# Mutating a minibinder against a Pedobacter response regulatory domain

The target is a response regulatory domain-containing protein from Pedobacter.

Target sequence: MKRVLVVDDDPDILEVFQLALEAENYTVFPLLSPRYIFKTIREFNPDLIILDIMLNGMDGRAVFKQLRSNPETEQIPVIMASARYDENYIISQKYHPDDYLEKPFNMSVMLQKVNRLTEN

Starting binder: QLPNALKVGYYSSGPGSAIYYRKDGKYKVLLFDKDGVFLKIELIDIDIDDDDSDEEIKKKLKAKAKELLEEFLKEQ

A model of the two together, with the target as the first chain:
Amino acid sequence: MKRVLVVDDDPDILEVFQLALEAENYTVFPLLSPRYIFKTIREFNPDLIILDIMLNGMDGRAVFKQLRSNPETEQIPVIMASARYDENYIISQKYHPDDYLEKPFNMSVMLQKVNRLTEN
Amino acid sequence: QLPNALKVGYYSSGPGSAIYYRKDGKYKVLLFDKDGVFLKIELIDIDIDDDDSDEEIKKKLKAKAKELLEEFLKEQ
């Protein structure tokens, strides 16, 4: 069973992700803050991370760069979620997430992206 | 399969759909548009009588979920 870590500061958004993914037989860890993301990754061992850009005064793009800079986490697929599609693509040419998800998101589109990135 | 969230039922219409469920002792509904885009979570506040059967509760939940979906879609 594939394991998905979802990082978003909105508890309703985390609940939607959890309900939708668990219905498709994923194991989900909802995380309200990136503060303990590395500890959580070590303990949960996710196959995929869904990471919101807007994290309660923190920039999720900075968290993504930290994930890519750490040998323990650099290989984990990451979907970046955002309310503004065009603003999501301004991270850098060096740091590319594996996919983007526009909010509000289509459930089928979200599930398709998750399935594609967890199949192997 | 569902430790804290139980899908109780589903309502679908042409302009949208709803999944209603129970979590943490409360009934809730997920609302979606016709394309499957998540719109909103709402609490379902219904009157449950002490002698309501599970089927009566499901009927009340479905009726309220339909009402909430239709009300939300009218605001668009």

All structures and binding outcomes here are computational estimates, and none has been measured.

## K23F + V37I

Problem: The starting binder, our first baseline, has no reliable docking position. What happens when its strand residue K23 becomes phenylalanine and its loop residue V37 becomes isoleucine?

Solution: Computed binding is about the same, so the baseline stays. F23 meets target Q18 and L19, and I37 meets target P104 and N106, to no evident benefit.

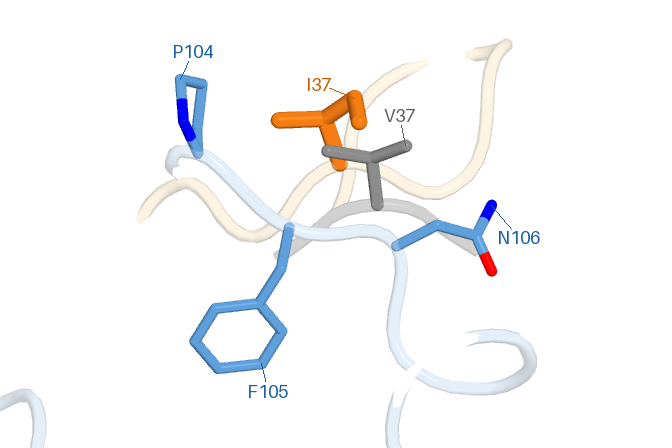
V37I beside target P104, F105 and N106, with the old side chain gray, the new one orange and target residues blue. Dashes in these pictures mark polar contacts in a single prediction; a bond that most other predictions lack is treated as absent in the text.

## L2P + L30A + D35N

Problem: With no dependable contacts to consult, what do you expect from stiffening one loop, trimming a strand leucine and neutralizing another loop's aspartate?

Solution: The mutant ranks higher and becomes the baseline. N35 makes a backbone hydrogen bond to target N106, A30 grazes target L19, and P2 finds no lasting partner. The smaller A30 may let the sheet approach the target, but no mutation is tested alone.

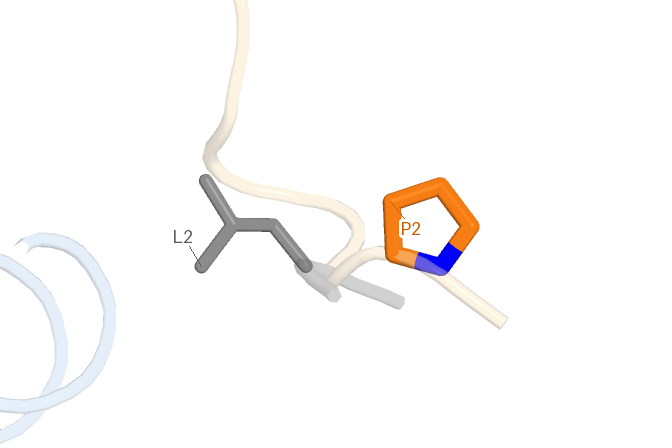
L2P, with the old binder laid onto the new pose and no target residue near enough to draw.

## I19V + Y21F + I41K

Problem: Binder I19 brushes target L19, Y21 lies against target E15 and L19 while hydrogen-bonding to the former, and I41 covers target D12, E15 and V16. What follows from shortening I19, removing Y21's hydroxyl and charging position 41?

Solution: Computed binding drops steeply, and no reliable pose remains. The lost hydrogen bond or a charge beside hydrophobic target V16 could be responsible.

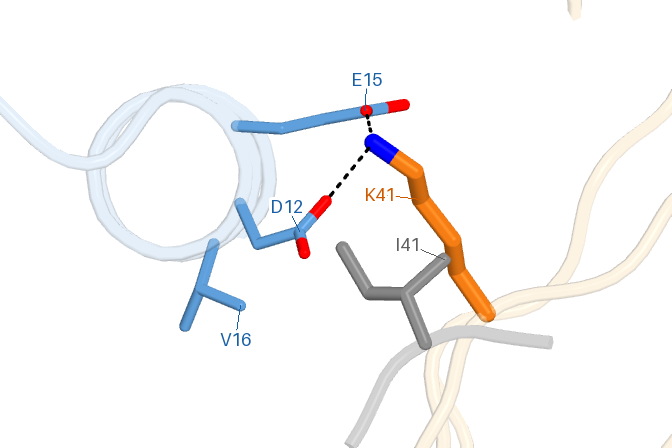
I41K with target D12, E15 and V16.

## K26V + V37I + I41K

Problem: On the same baseline, K26 has no regular partner, V37 rests on target P104, F105 and N106, and I41 covers target D12, E15 and V16. How does I41K fare in this company?

Solution: This mutant also ranks far lower and cannot be placed with confidence. The shared I41K is the main suspect: despite two nearby acids, the site seems to prefer hydrophobic packing.

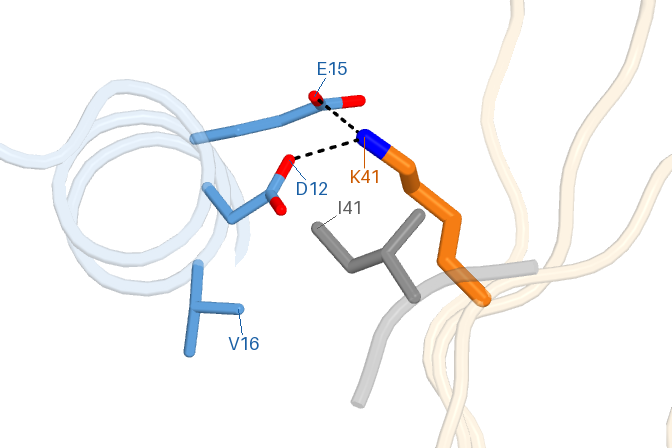
I41K beside target D12, E15 and V16.

## N35D + V37T

Problem: N35 bonds to target N106, and V37 leans on the target's P104–N106 loop. What if we restore aspartate and swap valine for its polar lookalike?

Solution: The rank hardly moves, and the baseline stands. D35 keeps the backbone bond, T37 touches only target P104, and binder F38 gains a main-chain hydrogen bond with target F105. Reliance on backbone bonds may explain this tolerance.

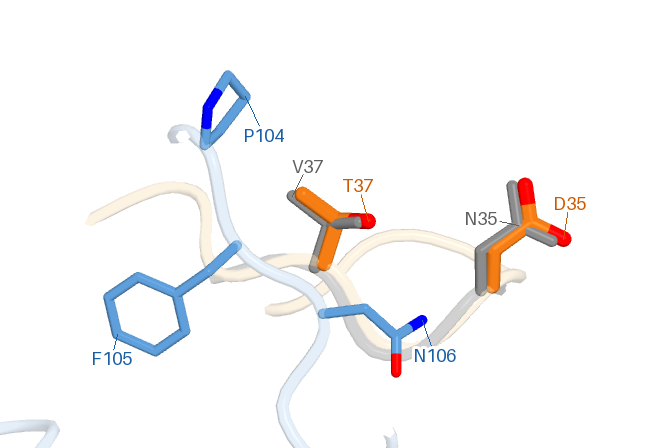
V37T and N35D with target P104, F105 and N106.

## A5N + Y21D

Problem: A5 skims target L19 and E22, while Y21 engages target E15 and L19. What do an amide and an acid do here?

Solution: Computed binding falls sharply, leaving no trustworthy pose. D21 probably sacrifices ring packing and repels target E15, though A5N may contribute.

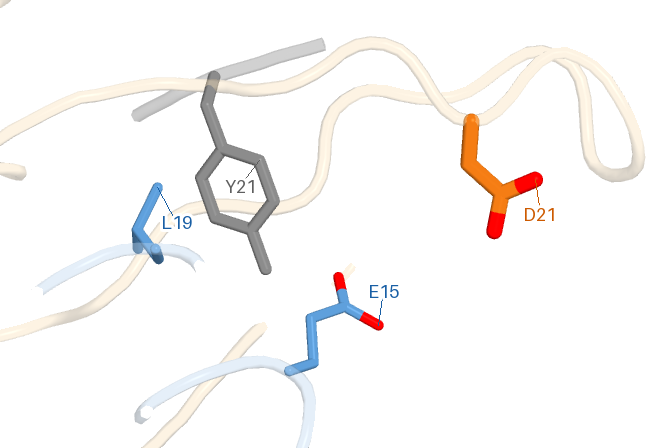
Y21D laid onto the baseline pose, with target E15 and L19.

## F32V + V37A + F38Q

Problem: F32 contacts target V16 and M107, F38 contacts target I13 and V16, and V37 lies along the target's P104–N106 loop. What if all three shrink, with position 38 turning polar?

Solution: The mutant ranks much lower, and its placement is uncertain. Removing both rings likely uncovers the target's hydrophobic patch.

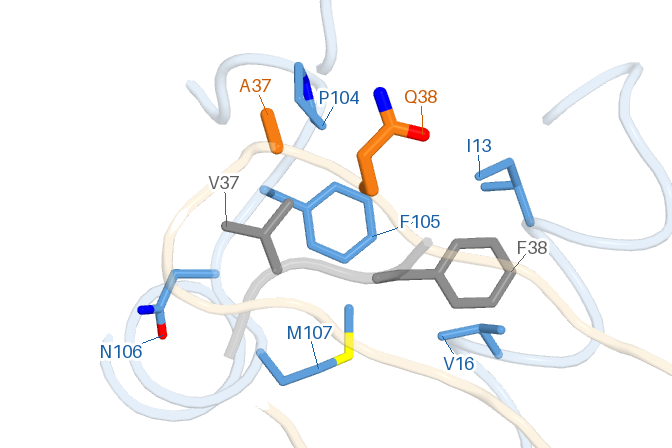
F38Q and V37A laid onto the baseline pose, with target I13, V16 and P104–M107.

## A30V + V37Y + F38I

Problem: A30 grazes target L19, V37 meets target P104–N106, and F38 covers target I13 and V16. What comes of enlarging A30 and shifting the aromatic ring from position 38 to 37?

Solution: Computed binding goes far down, with no dependable pose. Isoleucine may lack phenylalanine's reach, or the enlarged residues may crowd the interface.

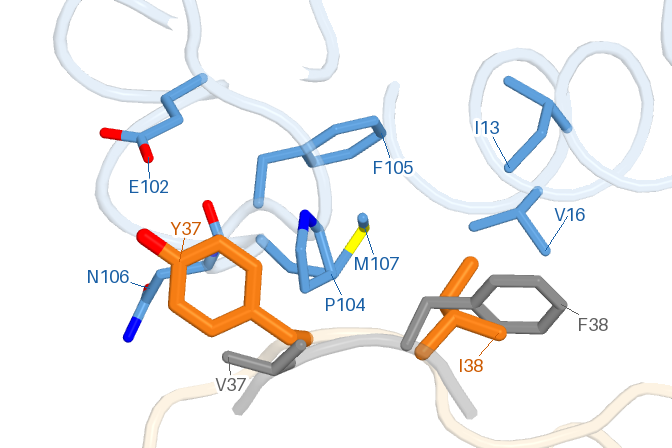
F38I and V37Y laid onto the baseline pose, with target I13, V16, E102 and P104–M107.

## F32V + F38V

Problem: Together, these phenylalanines cover target I13, V16 and M107. How do two valines, also hydrophobic, compare?

Solution: They rank far lower, and the model cannot settle on a pose. With V37 unchanged, this shows that at least one ring matters, probably for its size and flat surface.

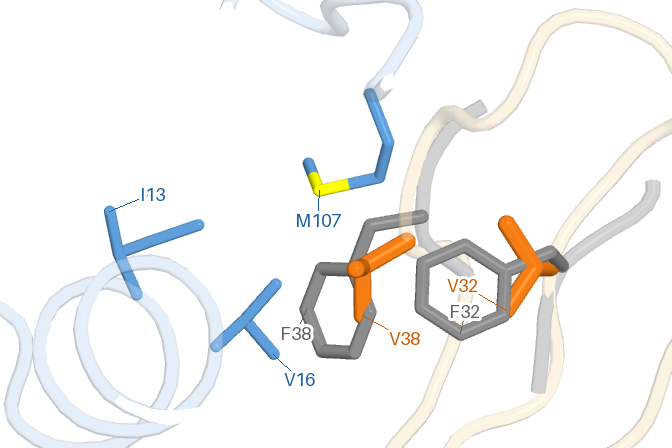
F38V and F32V laid onto the baseline pose, with target I13, V16 and M107.

## V8W + K28F + F32W

Problem: V8 has no consistent contact, K28 forms a salt bridge with target E15, and F32 sits against target V16 and M107. What does more aromatic bulk do?

Solution: Computed binding plunges, and docking becomes unreliable. The salt bridge is necessarily lost and W32 may be too large, but neither effect is separated from V8W.

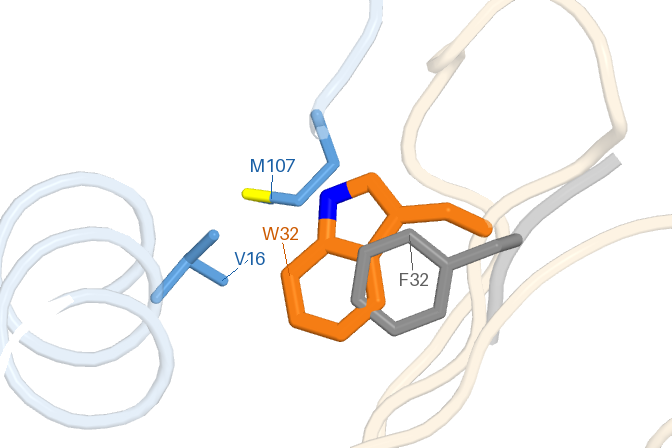
F32W with target V16 and M107.

## Y21L + N35V + F38Y

Problem: Y21 engages target E15 and L19, N35 bonds to target N106, and F38 covers target I13 and V16. Suppose the first two turn aliphatic and the third gains a hydroxyl: where does the mutant rank?

Solution: It lands far below the baseline, without a credible pose. Leucine cannot supply tyrosine's hydrogen bond, and Y38's hydroxyl may suit its nonpolar surroundings poorly.

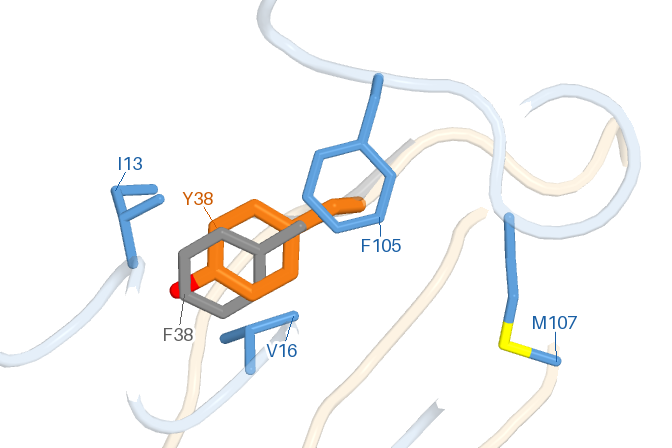
F38Y with target I13, V16, F105 and M107.

## N4Y + A5T

Problem: The baseline is still L2P + L30A + D35N. Its N4 has no stable partner, and A5 skims target L19 and E22. What do larger, hydroxyl-bearing residues do here?

Solution: Computed binding rises greatly, giving a new baseline. Y4 leans on target E22. T5 nestles against target Q18 and L19 and hydrogen-bonds to target E22 through both backbone and side chain. Binder P2 now reaches target F29 and P30, and P3 makes a backbone bond to target Q18, although V37 loses target F105. Together, the mutations appear to anchor the binder's N-terminal loop.

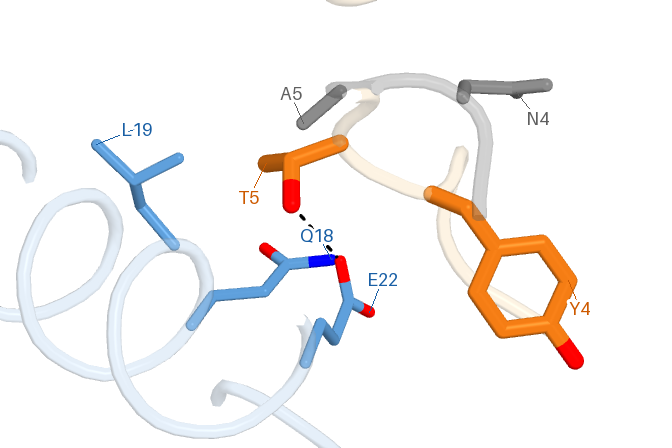
A5T and N4Y with target Q18, L19 and E22.

## V8Y + I46V

Problem: Neither strand residue V8 nor loop residue I46 consistently touches the target. Does enlarging one and trimming the other change anything?

Solution: The mutant ranks far lower. Y8 just brushes target A23, while binder P2 and P3 lose their new contacts. The tyrosine may displace the N-terminal loop, though I46V cannot be excluded.

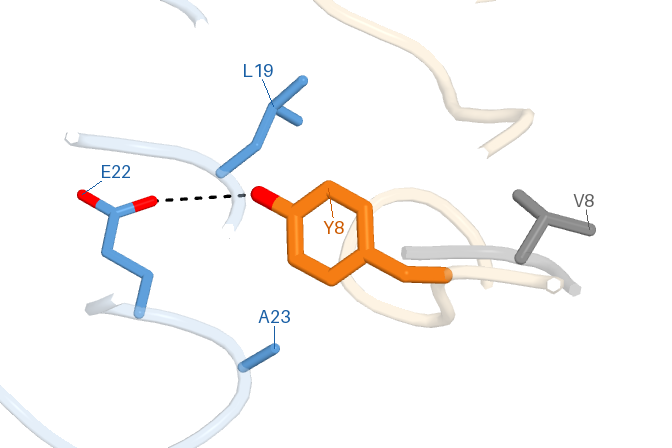
V8Y with target L19, E22 and A23.

## Q1M + K23F + V37I

Problem: Q1 grazes target T27, V28 and F44. K23 lies against target E15, forms a salt bridge with it and hydrogen-bonds to target Q18. V37 touches target P104. What if all three become more hydrophobic?

Solution: Computed binding holds roughly level, so the baseline stays. M1 has no lasting contact, F23 rests on target E15, and I37 spans target P104–N106. Packing may offset the lost polar bonds.

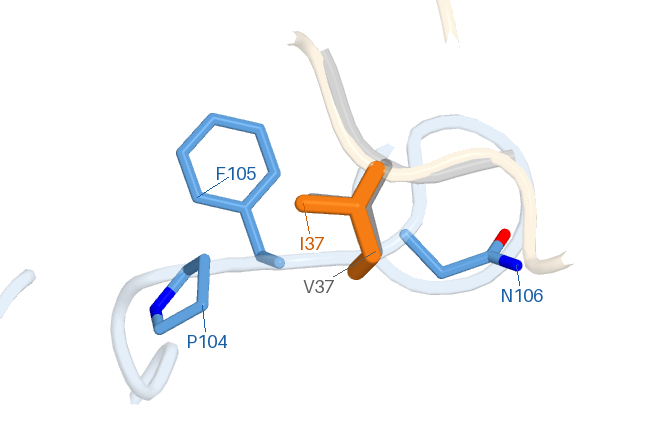
V37I with target P104, F105 and N106.

## Y4R + S13N + K23F

Problem: Y4 leans on target E22, S13 has no regular partner, and K23 bonds to target E15 and Q18. How do arginine, asparagine and phenylalanine compare?

Solution: Computed binding goes up, and this becomes the baseline. R4 lightly touches target Q18 and E22, N13 remains unengaged, F23 rests on target E15, and V37 loses target P104. The contacts do not explain the gain, though R4 might be attracted to the acidic helix.

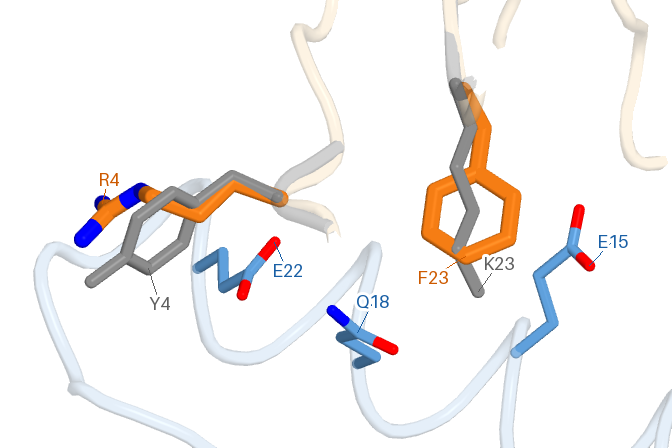
K23F and Y4R with target E15, Q18 and E22.

## T5I + F23A + F38Y

Problem: T5 engages target Q18, L19 and E22, F23 meets target E15, and F38 covers target D12, I13 and V16. What if position 5 loses its hydroxyl, 23 loses its ring and 38 gains a hydroxyl?

Solution: The rank falls a long way. I5 touches target E15, Q18 and L19 but keeps only the backbone bond to target E22, and A23 scarcely reaches target E15. Y38 retains target I13 and V16 and adds a main-chain bond with target F105, while V37 regains target P104. These gains presumably cannot repay the lost hydrogen bond and packing.

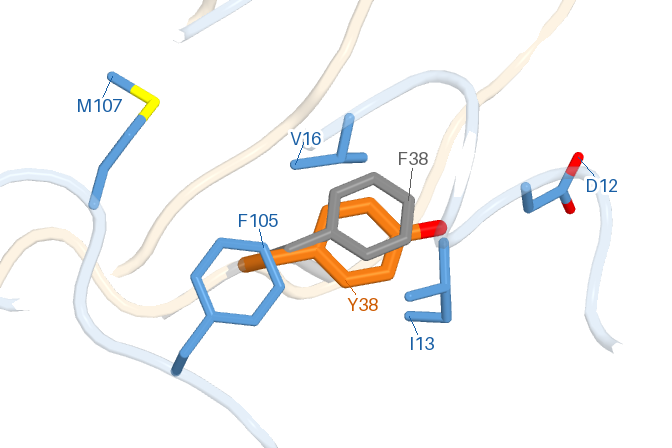
F38Y with target D12, I13, V16, F105 and M107.

## What this target wants from a binder

The best design is the Y4R + S13N + K23F mutant. It ranks far above the start, differs from it by L2P + N4R + A5T + S13N + K23F + L30A + D35N, and has a confidently predicted interface.

Final binder: QPPRTLKVGYYSNGPGSAIYYRFDGKYKVALFDKNGVFLKIELIDIDIDDDDSDEEIKKKLKAKAKELLEEFLKEQ

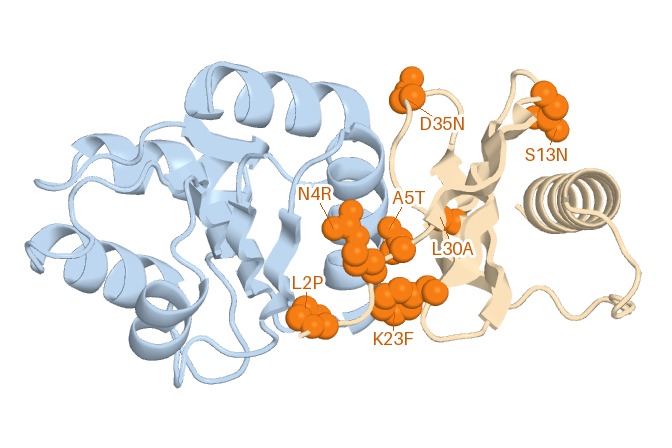
The final complex, with the target pale blue, the binder pale orange and side chains that differ from the start as orange spheres.

The predictions favor hydrophobic cover for target I13, V16 and M107, supplied by binder F32, F38 and I41. Around target E15, they favor a hydrogen-bonding ring at Y21 and a positive charge at K28, with F23 packing alongside. These preferences are inferred from combined mutations.

They also favor an anchored N-terminal loop, with a small hydroxyl-bearing T5 bonding to target E22, P3's backbone to target Q18, and P2 lying on target F29 and P30. Binder N35 and G36 hold target N106 and M107 through backbone bonds, and positions 35 and 37 tolerate modest swaps.

The changes to avoid are those seen in low-ranking mutants: replacing Y21, K28, F32 or F38, putting lysine at 41, adding bulk at 8, or stripping T5's hydroxyl together with F23's ring.